The starting design is a 91-residue helical minibinder, set against an Impact N-terminal domain-containing protein.

Target sequence: LPTIHHGQSIIDRKSEFQGHLASICHQKQVQMVVNKLKENNKINSAKHNIVAYRLETGDGKVIGDSFDDGEHQAVGRMLHVLEQIDARNVMVVVIRWFGNILLGPDRFKPINTCTGDILEEHGY

Starting binder sequence: DELEREVERFARRQLAAARALIRLYEANRGNPAALERIREGMVALGREGVRFLRNPRLPEEVLRRLRRNPVFQEYSRARREMQRIVHALEQ

The binder sits mainly on its second and fourth helices. From helix 2, Val50 and Leu53 rest on the target's Ile85, while Arg47, Arg51 and Arg54 meet an acidic helix bearing Asp117 and Glu120. Helix 4 runs past the target's Asp86, Arg88 and terminal Tyr124, and helix 3 adds a contact with the target's Gln84.

All structures and outcomes here are model predictions, with no experiment behind them. Mutations always refer to the binder, and each mutant is compared with the working design, the best one so far.

## Mutant 1: L53M+R79Q+R80Q

With L53M+R79Q+R80Q, the binder is predicted to bind far worse. The model finds no convincing placement for it. In helix 4, Arg79 had hydrogen-bonded to the backbone of the target's Ile85 and Tyr124, and Arg80 had paired with its Glu56. Shorter, neutral glutamine may not replace those links, though the change at Leu53 could matter too. The starting design stays.

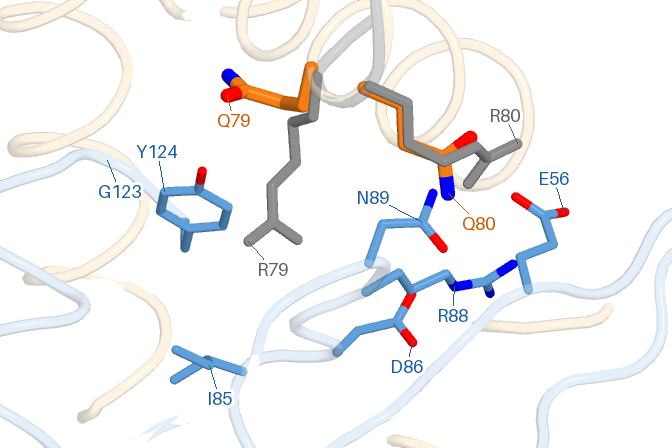
R79Q and R80Q laid onto the earlier pose near the target's Glu56, Ile85 and Tyr124, with old side chains gray, new ones orange and target residues blue. Only one of the repeated predictions is pictured each time, with dashes for its possible hydrogen bonds; only those that persist from model to model count as bonds in the text.

## Mutant 2: D1S+R80N+Q83R

Predicted binding improves after D1S+R80N+Q83R. Arg80 had sat close to the target's Arg88, a like charge. Neutral Asn80 packs against that residue and hydrogen-bonds to the target's Asp86 backbone, while the binder's Arg84 takes over the salt bridge to Glu56.

The binder's Gln83 had only leaned on the target's Tyr124; Arg83 also hydrogen-bonds to it and to the His122 backbone. Position 1 has no steady contact either way. Both helix 4 changes look helpful, but their shares cannot be separated. This becomes the working design.

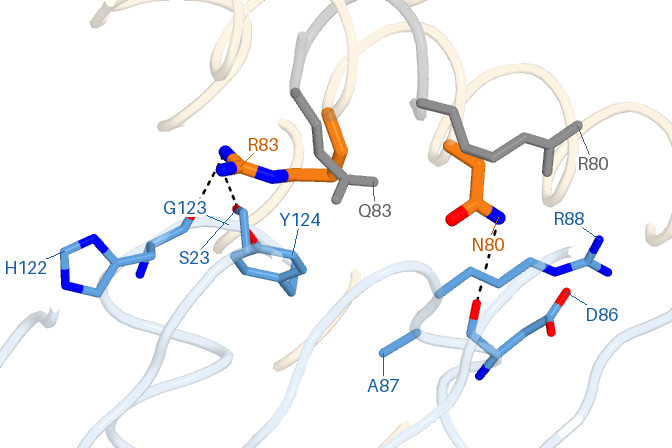
R80N and Q83R beside the target's Asp86, Arg88, His122 and Tyr124.

## Mutant 3: R47A+R54K+R84L

In simulations, R47A+R54K+R84L binds far less favorably than the working design. No reliable pose emerges. All three arginines had faced target glutamates: Arg47 and Arg54 in helix 2 at Glu120, and Arg84 at Glu56. Alanine and leucine drop the charge, and lysine keeps it with fewer hydrogen-bond donors, so the combined loss probably leaves these acids poorly matched.

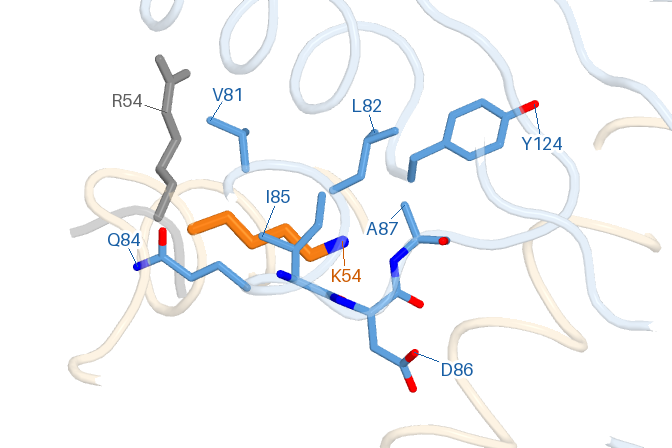
R54K laid onto the earlier pose, with the target's Val81, Gln84 and Ile85.

## Mutant 4: G46Q+R47Y

Computed affinity following G46Q+R47Y turns out much lower. Gly46 had only grazed the target's Gly123. Both new side chains press on it, and Tyr47 still lies against the target's Glu120. Over in helix 4, however, the binder's Arg83 loses its hydrogen bonds to His122 and Tyr124. Added bulk may shift the binder, and a positive charge beside the target's acids is gone.

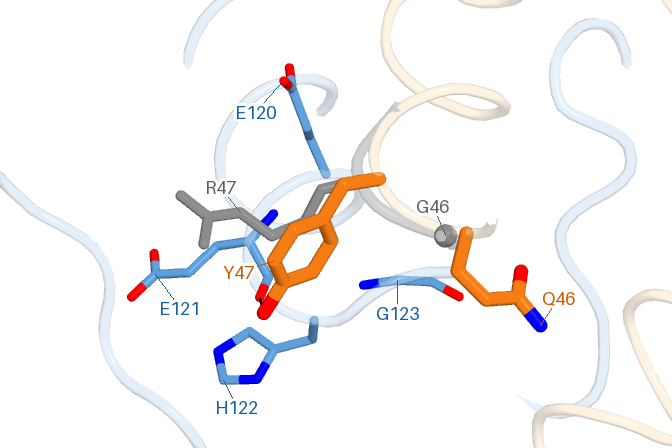
G46Q and R47Y against the target's Glu120, Glu121 and Gly123.

## Mutant 5: R79Y+R84N

Try R79Y+R84N, and binding drops sharply, per the model. The complex has no dependable arrangement. A rigid tyrosine is unlikely to reproduce Arg79's bonds to the target backbone, and asparagine cannot form Arg84's salt bridge to the target's Glu56. Either loss in helix 4 could be responsible.

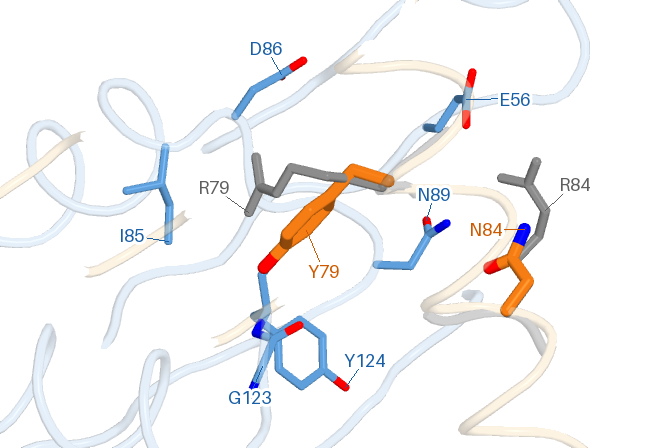
R79Y and R84N laid onto the earlier pose near the target's Glu56, Ile85 and Tyr124.

## Mutant 6: R77E

As for R77E, the binder ends up with better predicted binding. Arg77, in helix 4, had no lasting contact, whereas Glu77 forms a salt bridge with the target's Arg88. It also comes near the target's Glu56, but the attraction apparently outweighs that repulsion. Elsewhere, the binder's Arg54, Pro56 and Arg57 pick up contacts with the target's Ile85, Gln84 and His80, respectively. R77E joins the working design.

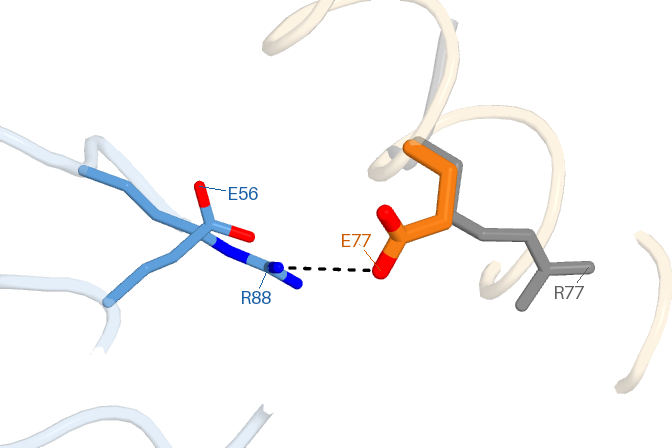
R77E with the target's Glu56 and Arg88.

## Mutant 7: R68Q

Modelled binding remains comparable after R68Q. Neither side chain at this helix 3 position steadily touches the target. The contacts just gained by the binder's Arg54, Pro56 and Arg57 disappear, which suggests they contribute little. The working design keeps Arg68.

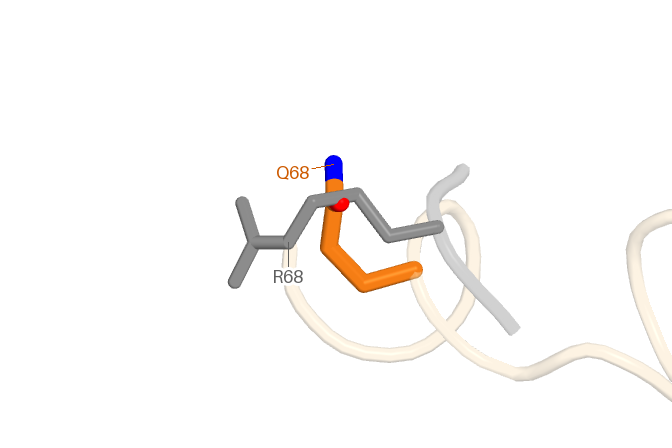
R68Q, with no target residue close enough to be drawn.

## Mutant 8: V50M+R84W

The simulated V50M+R84W variant binds much less favorably than the working design. Its position on the target is unresolved. Val50 had nestled among the target's Ile85, Leu119, Glu120 and Tyr124, where a longer methionine may not fit. Tryptophan also removes Arg84's salt bridge to the target's Glu56, so crowding is only one possible cause.

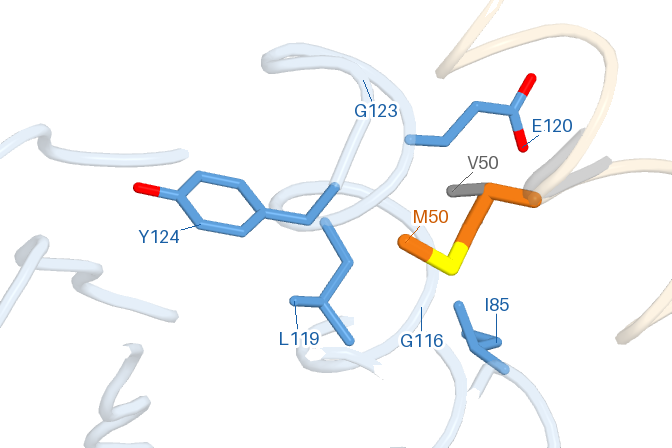
V50M laid onto the earlier pose among the target's Ile85, Leu119, Glu120 and Tyr124.

## Mutant 9: R51V+L53M+L58H

Predicted affinity with R51V+L53M+L58H comes out far lower. Val51 still touches the target's Glu120 but cannot keep arginine's salt bridge. In the loop after helix 2, His58 gives up the packing and backbone hydrogen bond that Leu58 made with the target's Gln84. Met53 preserves leucine's contacts, making the other two mutations the likelier causes.

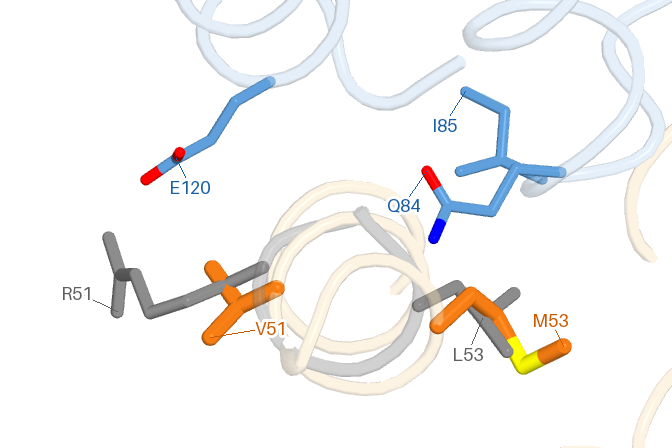
R51V and L53M beside the target's Gln84, Ile85 and Glu120.

## Mutant 10: R54Y

With R54Y, binding falls in the model. Arg54 had formed salt bridges with the target's Asp117 and Glu120 and a hydrogen bond to its Gly116 backbone. Tyr54 packs on the target's Val81 and Gly116 and bonds to the Asn112 backbone instead. This lone mutation suggests that new packing does not repay the loss of charge pairing here.

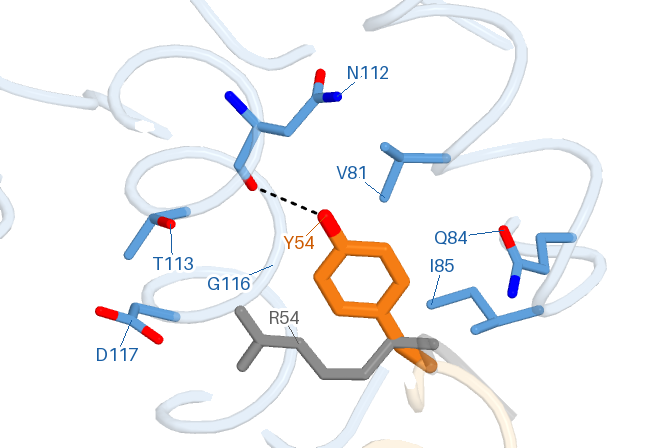
R54Y near the target's Val81, Asn112, Gly116 and Asp117.

## Mutant 11: R47E+E77M+R79Y

As for R47E+E77M+R79Y, the binder is expected to bind far worse. The model cannot dock it with confidence. Glu47 would bring a negative charge to the target's Glu120 and Glu121, Met77 cannot form the salt bridge to its Arg88, and Tyr79 replaces the arginine that held its backbone. Any of these could contribute.

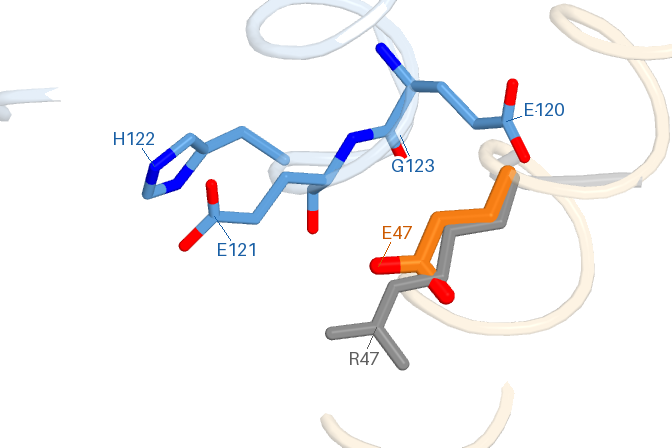
R47E laid onto the earlier pose beside the target's Glu120 and Glu121.

## Mutant 12: R47V+L53R

Computed binding deteriorates after R47V+L53R. Val47 still touches the target's Glu120 but loses arginine's packing and hydrogen bond at Glu121. Arg53 stays on the target's Ile85 and adds bonds to the backbone there and at Tyr124, while the binder's Arg79 gains a salt bridge to Asp86. Those gains may be offset by the loss at position 47, or by the cost of putting a charge against a hydrophobic residue.

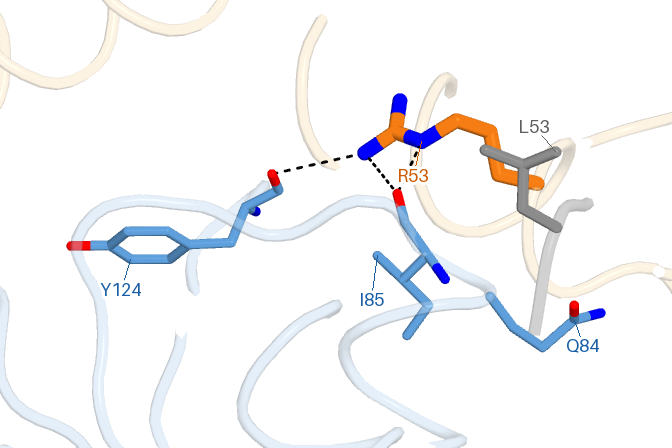
L53R with the target's Gln84, Ile85 and Tyr124.

## Mutant 13: G46E+L63F+E77R

In simulations, G46E+L63F+E77R binds far less favorably than the working design. No trustworthy pose results. Arg77 undoes the earlier pairing with the target's Arg88, and Glu46 adds bulk and negative charge near the target's Gly123, close to its acidic helix. Phe63 enlarges the side chain that rested on the target's Gln84, with an effect that cannot be read separately.

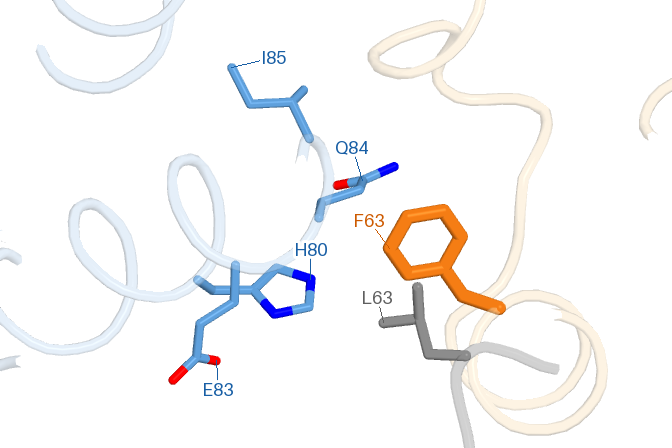
L63F near the target's His80, Glu83, Gln84 and Ile85.

## Mutant 14: E2P+L63F

Affinity following E2P+L63F is predicted to be higher. Phe63, in helix 3, packs on the target's Gln84 as leucine did, perhaps with a broader face. The binder's Glu60 gains a hydrogen bond to the target's His80, while backbone bonds to Gln84 from Leu53 and Pro56 lapse. Position 2 has no steady contact before or after, and the contacts do not clearly explain the gain.

Both mutations enter the working design. Phe63 is evidently tolerated, which points to its companions as the trouble in mutant 13.

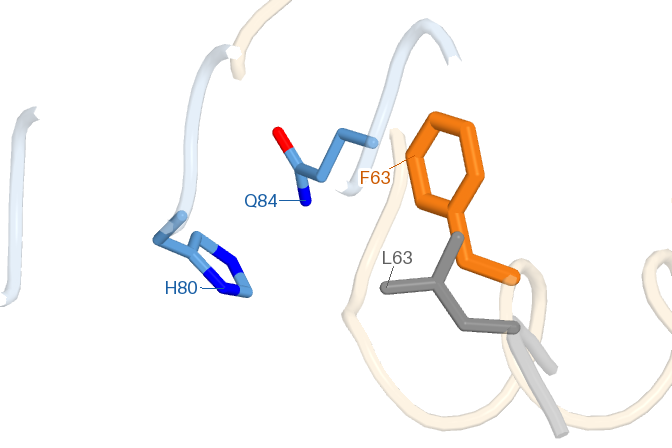
L63F beside the target's His80 and Gln84.

## Mutant 15: S76Y

Try S76Y, and modelled binding drops. Ser76, in helix 4, had rested on the target's Asp86. Tyrosine keeps that contact, adds packing on the target's Ile85 and bonds to its Gln84 backbone. But the binder's Glu77 loses its salt bridge to Arg88, and Glu60 its bond to His80. The large ring probably pushes these partners apart.

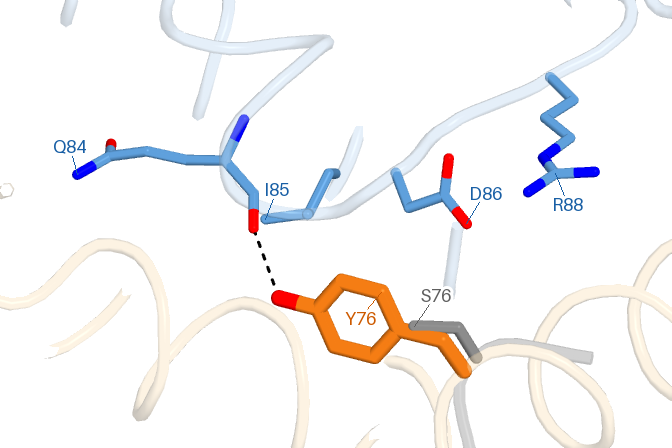
S76Y among the target's Gln84, Ile85, Asp86 and Arg88.

## Mutant 16: F63L+R83K+H87N

With F63L+R83K+H87N, the binder ends up binding worse in the prediction. Leu63 still packs on the target's Gln84. Lys83 keeps the bond to the target's His122 backbone but loses the one to Tyr124, and Asn87 swaps histidine's packing on the target's Ser23 for a hydrogen bond. The binder's Arg47 and Val50 also lose some packing. Several small losses may add up, and the working design stays.

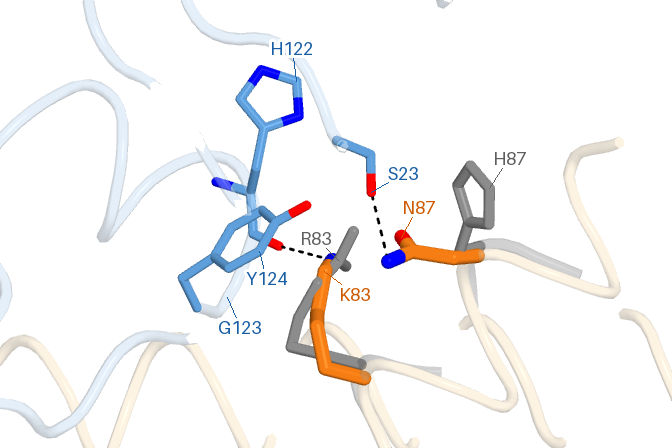
R83K and H87N near the target's Ser23, His122 and Tyr124.

## What this target wants

The best design is mutant 14, carrying D1S+E2P+L63F+R77E+R80N+Q83R. It is predicted to bind far better than the start, with a confidently modelled interface.

Final sequence: SPLEREVERFARRQLAAARALIRLYEANRGNPAALERIREGMVALGREGVRFLRNPRLPEEVFRRLRRNPVFQEYSEARNEMRRIVHALEQ

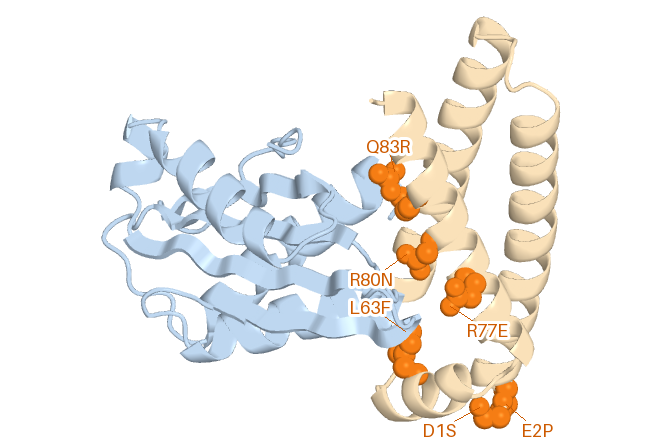
The whole final complex, with the target pale blue, the binder pale orange and side chains that differ from the start as orange spheres.

On helix 2, the predictions favor arginines at 47, 51 and 54, facing the target's acidic helix, with compact Val50 and Leu53 covering its Ile85. Arg54 has the most direct support, since it was changed alone. On helix 3, the best design places Phe63 on the target's Gln84 and Glu60 at its His80.

On helix 4, they favor glutamate at 77 and neutral asparagine at 80 beside the target's Arg88. Arginines at 79 and 83 supply hydrogen bonds around the target's Tyr124, Arg84 pairs with its Glu56, and His87 rests on its Ser23. Every mutant that replaced Arg79 or Arg84 lost its pose, although neither was changed alone.

The predictions argue against stripping positive charge from opposite the target's acids, or placing it next to Arg88. They also discourage bulk at binder position 76 and, less certainly, at 46 and 50. Here, extra contacts tend not to pay when they cost a well-matched charge pair.